The target is a bacterial RiboL-PSP-HEPN domain-containing protein.

Target sequence: MDYATLERDEFDAVVTGELTHYALWLEGGLDSLLCDYFLGETPRRADFLRLLLQREGLSFQDKLGIVRAMLPLFGEHAESVDLPDLLKRVDEFRMLRNALAHGRDVSEPGAGFQISIEVISRSGKEKIITITPESHAEKMRKLEELLEAVQNARKHLREKCGRG

Starting minibinder: MSEKELSAKEAEKKFKELLKDVKDKLSKKDLKDAEIIYKNLVKQNGSSGLKAVILLLLIAYVFVVDEE

Predicted structure:
């Protein structure tokens, strides 16, 4: 998409929507990884996903923790797909998206397509995150690469460690 | 009343009780995996045993459905 051709309100909506979609897709990758390990390819997969993994109260952060706790169960196969690093990068994106969702818009009037979000860390440090058509396009490319890496890791772990 | 995070002792007790309820329905591998995951979750999150309880329910659901 050419983000520079959007009006400001359209750009804001697109940025929010795309970050939300990648968050859902990455969480879905973790859901699939869990289903592959515990269930394999069975008709019960949809019910397990709906009734347990997608229940209110089991967050994206919780799923990351569970997969991280499973690293010893995957053994060398987790290392062969660099799963610890992938989980770290997914968690970094989760934290960034949450910060942007809760941050304060401090964009200057008349700044055009520059969105500036003030974010305050847990340590109390203030930080300005600037989003432009160019920086957002780069972020989407990197997120697509991360999603592909997660899906490839999932498929590898399914073959090596999954249930049938 | 608050639905706050369980203490580490309370979470471990609840995990052991749930595991006892389903232990004769789970394979030795699943039981070992569940205990490893629980131990690692406690190490990562301190006293947050709720996630381990949720994981145990996921495993028990798989086993119960398989028997039907």
């Amino acid at each position: 998409m050419d983000y520079a051709t959007l009006e400001r309100d359209e750009f804001d909506a697109v940025v929010t929507g795309e970050l939300t979609h990648y968050a859902l897709w990455l969480e879905g990758g973790l859901d699939s990884l869990l289903c592959d390990y515990f269930l394999g390819e069975t008709p019960r997969r949809a019910d397990f996903l709906r009734l347990l993994l997608q229940r209110e109260g089991l967050s994206f952060q919780d799923k990351l923790g569970i997969v991280r706790a499973m690293l010893p169960l995957f053994g060398e196969h987790a290392e062969s797909v660099d799963l610890p690093d992938l989980l770290k990068r997914v968690d970094e994106f989760r934290m960034l998206r949450n910060a942007l969702a809760h941050g304060r818009d401090v964009s200057e009037p008349g700044a055009g397509f520059q969105i500036s979000i003030e974010v305050i860390s847990r340590s109390g440090k203030e930080k300005i995150i600037t989003i432009t058509p160019e920086s957002h396009a780069e972020k989407m490319r990197k997120l697509e690469e991360l999603l592909e890496a997660v899906q490839n890791a999932r498929k590898h772990l399914r073959e090596k460690c999954g249930r049938g | 009343m608050s639905e706050k995070e369980l203490s580490a002792k309370e979470a471990e007790k609840k995990f052991k009780e749930l595991l006892k309820d389903v232990k004769d329905k789970l394979s030795k591998k699943d039981l070992k995996d569940a205990e490893i995951i629980y131990k690692n979750l406690v190490k990562q999150n301190g006293s947050s045993g709720l996630k381990a309880v949720i994981l145990l329910l996921l495993i028990a659901y798989v086993f119960v459905v398989d028997e039907e």

All structures and outcomes here are computed predictions of the interface, and none has been tested in the lab.

## Round 1: V62I

V62I leaves computed binding about where it was. In the binder's third helix, V62 rests against the target's L39 and F48. Isoleucine, larger by one carbon, only grazes target R44, so the extra bulk buys no new packing. The starting design remains the current lead.

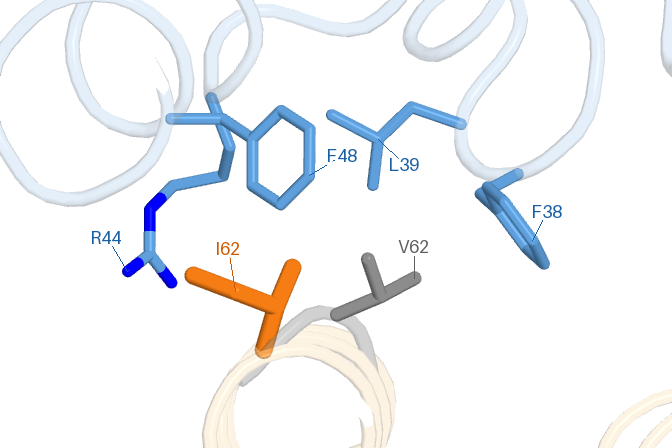
V62I near target L39, R44 and F48, with the old side chain gray, the new one orange and target residues blue. In every panel, a dashed line is a polar contact in that particular model; only those that persist from model to model count as bonds in the text.

## Round 2: K29Y

With K29Y, the modelled interface deteriorates sharply. K29, in the binder's second helix, hydrogen-bonds to target Y37 but also sits near the like charge of target R163. Tyrosine removes that charge, yet the variant cannot be placed reliably on the target. The flexible lysine's hydrogen bond may matter more than the repulsion.

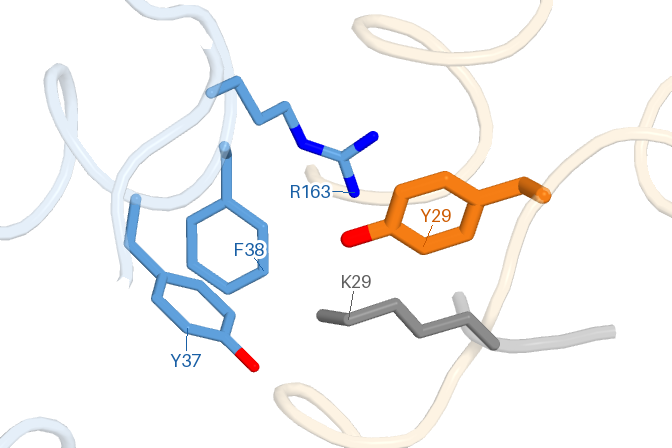
K29Y laid onto the earlier design's pose, beside target Y37 and R163.

## Round 3: N40L

The predicted effect of N40L is strongly negative. N40, further along helix 2, lies against target A69 and hydrogen-bonds to its backbone. Leucine is similar in size, but its side chain cannot form hydrogen bonds, which may be why no dependable binding mode emerges.

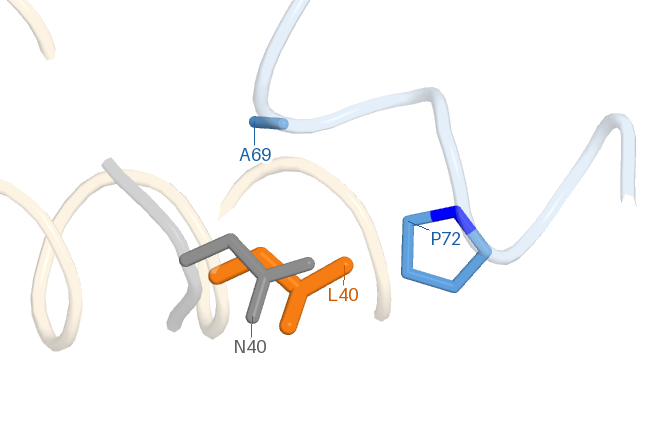
N40L beside target A69 and P72.

## Round 4: I36R

I36R sends computed binding far down. The isoleucine in helix 2 makes a hydrophobic contact with target L73, and with arginine the binder's placement becomes uncertain. A long, charged side chain is probably a poor partner for that leucine.

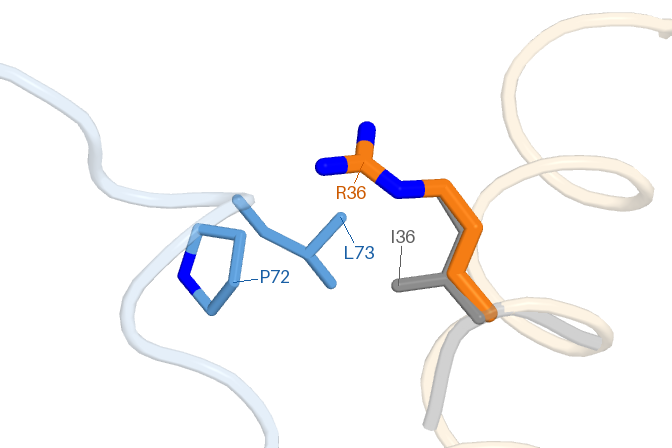
I36R next to target P72 and L73.

## Round 5: Q44N+L58F+V62I+D66S

Q44N+L58F+V62I+D66S has essentially no predicted effect. In the current lead, the binder's loop residue Q44 leans on target R68. Along helix 3, binder L58 meets target F48 and L52, V62 meets L39 and F48, and D66 forms a salt bridge with R44.

The variant sits differently, and none of the replacements keeps a consistent contact. The contacts do not explain why this costs so little. The starting design stays.

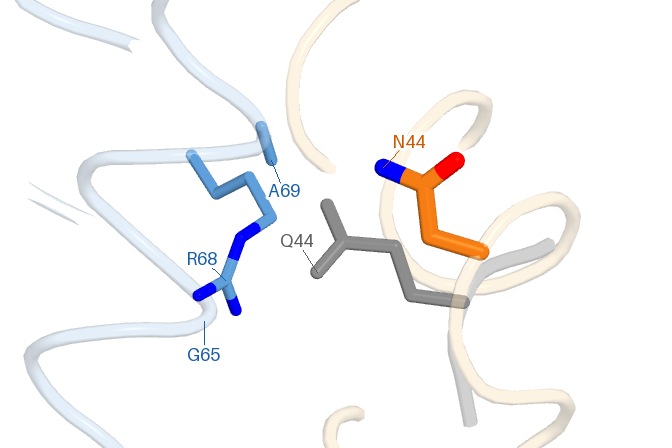
Q44N, one of this round's mutations, near target G65, R68 and A69.

## Round 6: I37M

The modelled interface deteriorates badly under I37M. From helix 2, I37 nestles against target M70 and L73. Methionine is also hydrophobic, but longer, unbranched and more flexible, and it yields no trustworthy pose. This spot seems to care about shape as well as greasiness.

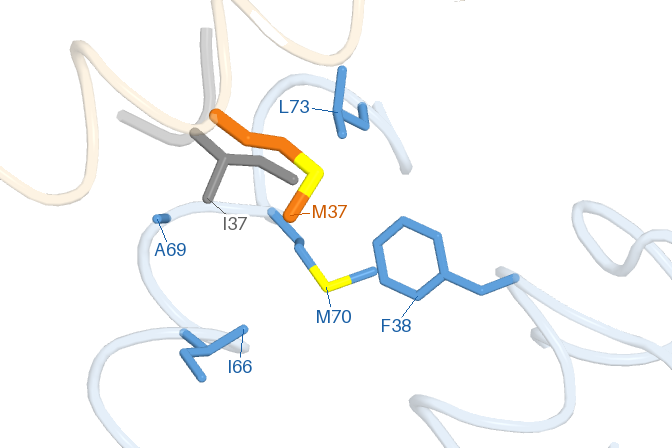
I37M among target F38, I66, A69, M70 and L73.

## Round 7: I36T+L58G+I59L+D66L

Computed binding goes up with I36T+L58G+I59L+D66L. T36 keeps the contact with target L73. Binder G58 gives up leucine's packing against target F48 and L52, now just skimming F48, while L59 reaches both F38 and F48 where isoleucine met only F38. L66 trades the salt bridge with target R44 for a faint touch on D47.

The binder also repositions, bringing its L55 against target F48 and its V62 against R44 and D47. Removing bulk at 58 may let helix 3 settle differently, but no single mutation can take the credit. All four carry forward in the new current lead.

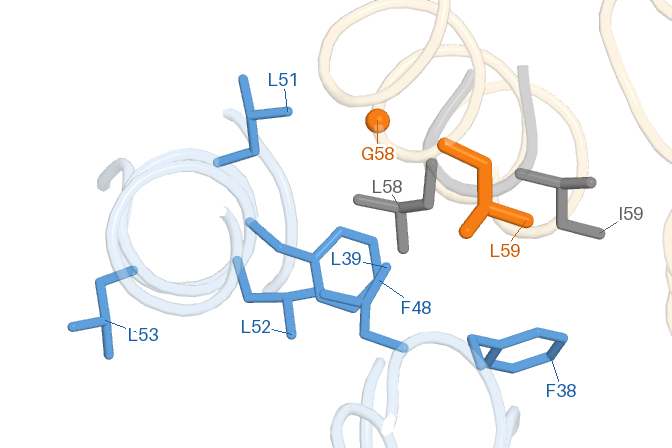
I59L and L58G facing target F38, F48, L51 and L52.

## Round 8: V62I

On this new background, the predicted effect of V62I is negative. V62 touches target R44, D47 and F48, whereas isoleucine finds no lasting partner. The binder moves, and although its Q44 gains a hydrogen bond to the backbone of target A69, its L55 loses both F38 and F48. The rearranged helix may have less room for the extra carbon.

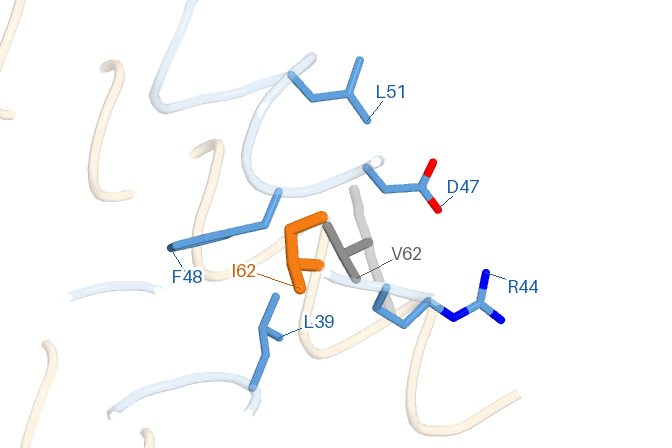
V62I near target R44, D47 and F48.

## Round 9: L55V

L55V brings computed binding down. L55, in helix 3, lies against the target's aromatic F38 and F48, while the shorter valine meets target I66 instead. The binder changes position, and its V62 loses target R44 and D47. Leucine's reach appears to help hold the helix in place.

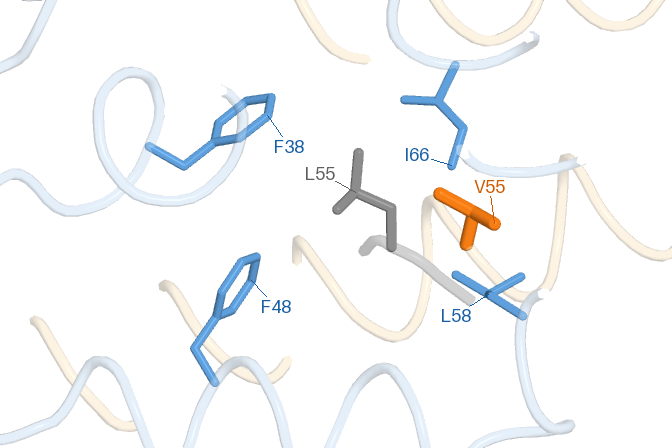
L55V among target F38, F48, L58 and I66.

## Round 10: K51Q

The modelled interface improves with K51Q. In helix 3, K51 contacts target D62 and I66 and forms a salt bridge with D62. Glutamine keeps both neighbours, hydrogen-bonds to D62 and adds contact with target L58. Elsewhere, binder L55 lets go of target F48, and V62 of D47.

A neutral amide plausibly suits this mixed surface because it can pair with the aspartate without holding a charge beside hydrophobic residues. Q51 joins the current lead.

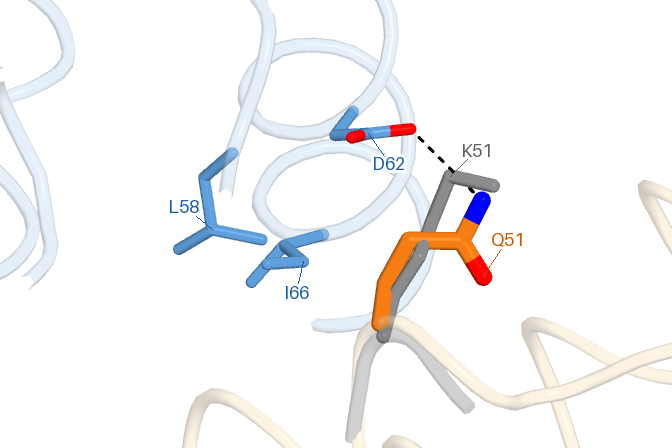
K51Q beside target L58, D62 and I66.

## Round 11: N40R

For N40R, the predicted effect is positive. Arginine preserves asparagine's contact with target A69 and the hydrogen bond to its backbone, and extends to P72. At the end of helix 3, binder L66 gains a backbone hydrogen bond to target R44, while F63 loses touch with that residue.

Read alongside N40L, this suggests that position 40 needs a hydrogen-bond donor and can use extra length. R40 is kept in the current lead.

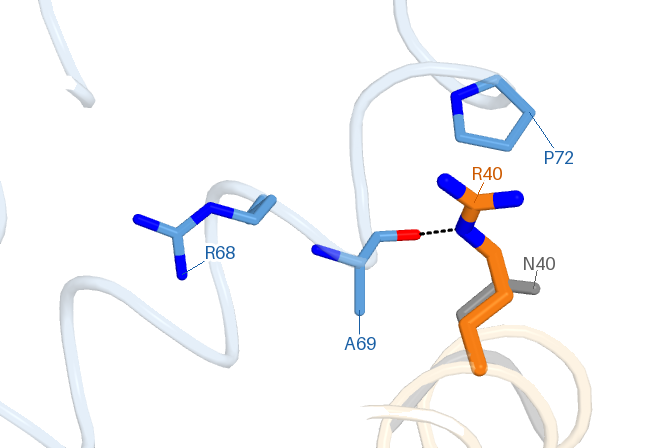
N40R alongside target R68, A69 and P72.

## Round 12: I37V

I37V causes a large drop in computed binding. In the current lead, I37 fits against target F38, M70 and L73. Valine, one carbon smaller, merely brushes I66, A69, M70 and L73, and binder I54 loses target G57. Since methionine also fared badly, the site seems to need both isoleucine's size and its branching.

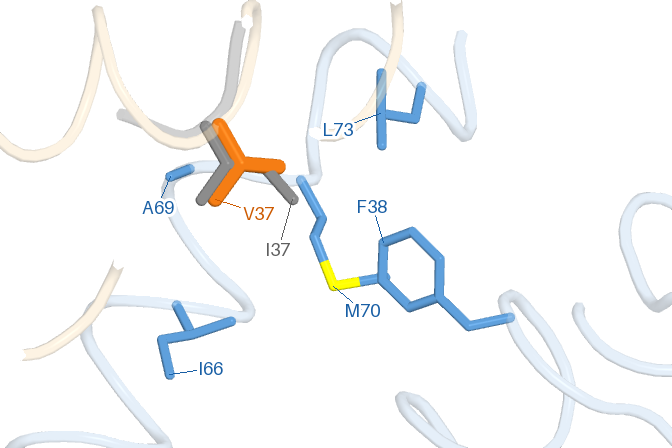
I37V among target F38, I66, A69, M70 and L73.

## Round 13: L55V

L55V returns, and this time the modelled interface deteriorates severely. Binder L55 now has target F38 as its remaining partner, and shortening it leaves the complex without a credible arrangement. As in round 9, valine is probably too short to stand in for leucine against that ring.

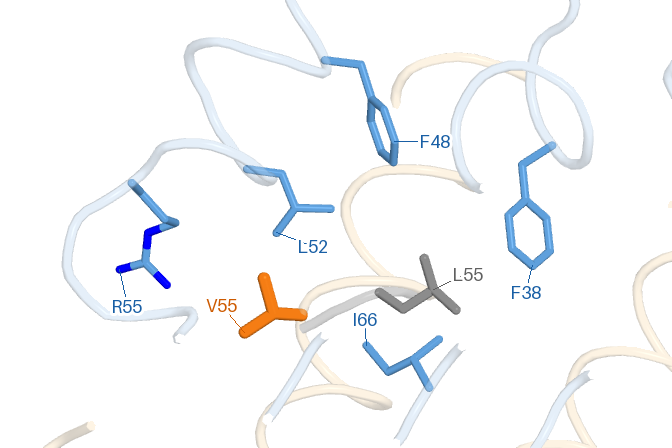
L55V near target F38, F48 and I66.

## Round 14: A52I

A52I has a strongly negative predicted effect. Neither alanine nor isoleucine at this helix 3 position stays in contact with the target, so the damage looks indirect. The binder shifts, separating its Q51 from target L58, its I54 from G57 and its V62 from R44. The larger side chain may disturb the binder's own packing.

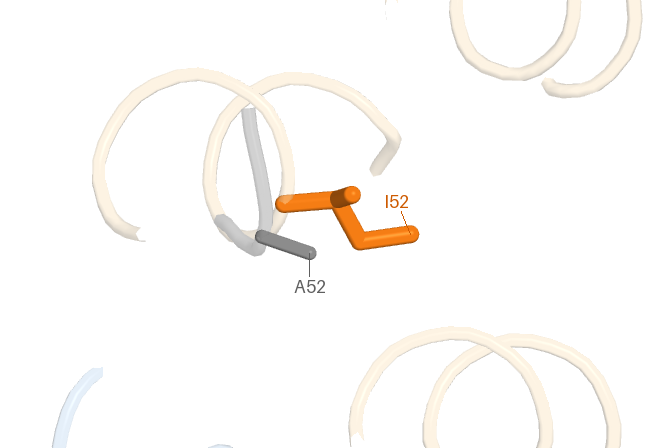
A52I, with no target residue close enough to be drawn.

## Round 15: V62I

Computed binding falls steeply when V62I is applied to the current lead. Valine and isoleucine both contact target R44 and F48, so the contacts do not explain the loss. A mutation that made little difference in the starting design can be costly on another background.

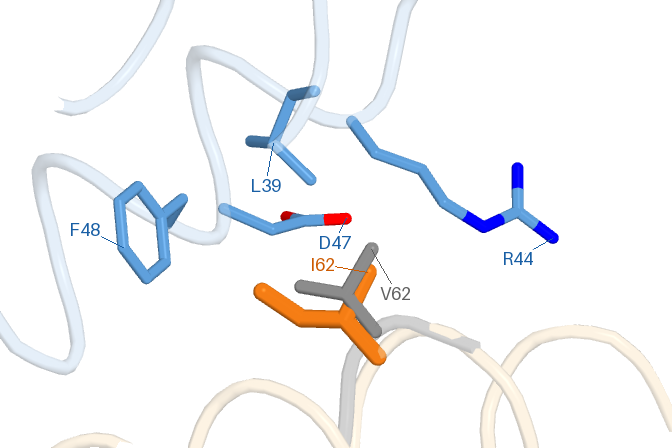
V62I near target L39, R44, D47 and F48.

## Round 16: L55Y

With L55Y, the modelled interface deteriorates greatly. Tyrosine loses leucine's contact with target F38 and finds no stable substitute. The binder is displaced, and its E67 picks up target R44. Meanwhile, binder Q44 loses its hydrogen bond to the backbone of target G65, and Q51 loses both target L58 and its hydrogen bond to D62. The ring is probably too bulky where valine was too short.

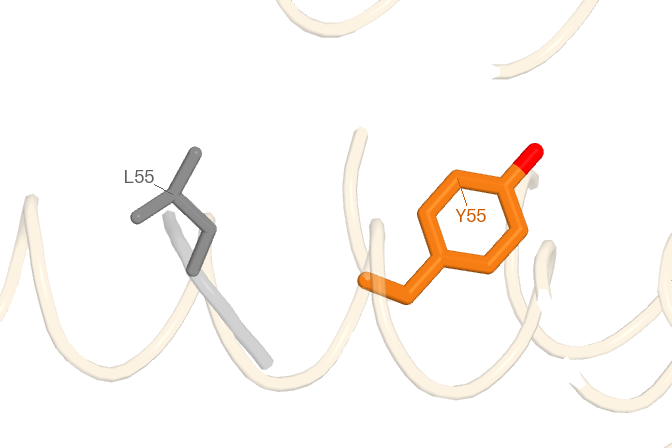
L55Y with the old binder laid onto the new pose and no target residue close enough to be drawn.

## Round 17: F63L

The predicted effect of F63L is heavily negative. Near the end of helix 3, both side chains touch target L39, but binder I37 loses target F38 in the variant. The larger ring may help keep the binder's helices aligned, though the contacts alone cannot establish that.

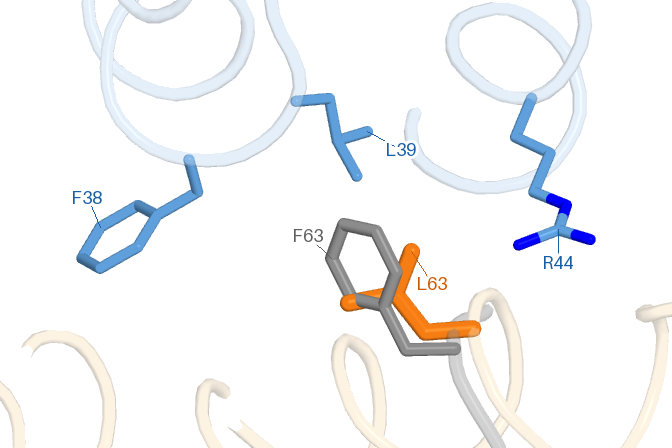
F63L near target F38, L39 and R44.

## What this target wants

The best design is the current lead from round 11, carrying I36T+N40R+K51Q+L58G+I59L+D66L. Its predicted interface is confident and much better than the starting one.

Final sequence: MSEKELSAKEAEKKFKELLKDVKDKLSKKDLKDAETIYKRLVKQNGSSGLQAVILLLGLAYVFVVLEE

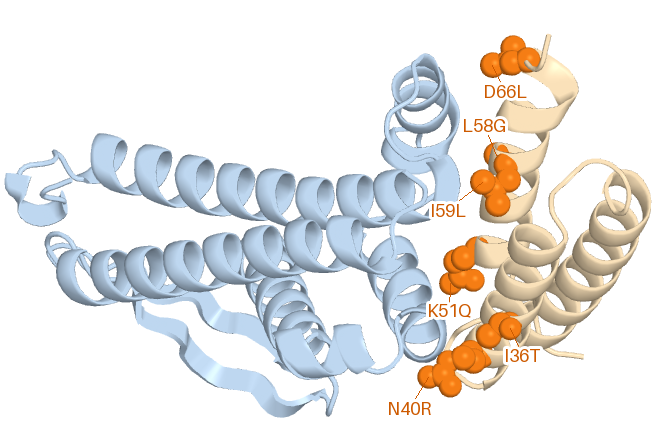
The final complex, with the target pale blue, the binder pale orange and side chains that differ from the start as orange spheres.

The predictions favor a closely fitted hydrophobic centre. Binder I37 meets target F38, M70 and L73, L55 meets F38, V62 meets R44 and F48, and F63 meets L39. No replacement tried at these positions improves the modelled interface. Binder L41, against target G65, I66 and A69, and L59, against F38 and F48, extend this surface, though neither was tested alone.

Around that centre, they favor hydrogen-bonding side chains: binder K29 for target Y37, a long donor at 40 for the A69 backbone, and neutral glutamine at 51 for D62. Binder D33 also hydrogen-bonds to target Y37, Q44 bonds to the G65 backbone, and D30 forms a salt bridge with R163. The support for T36, G58, L59 and L66 applies only to the group.

The changes to avoid are tyrosine at 29, arginine at 36, leucine at 40, added bulk at 52, and resizing or reshaping the side chains at 37, 55, 62 and 63. At those central positions, a single carbon can be enough to lower predicted binding.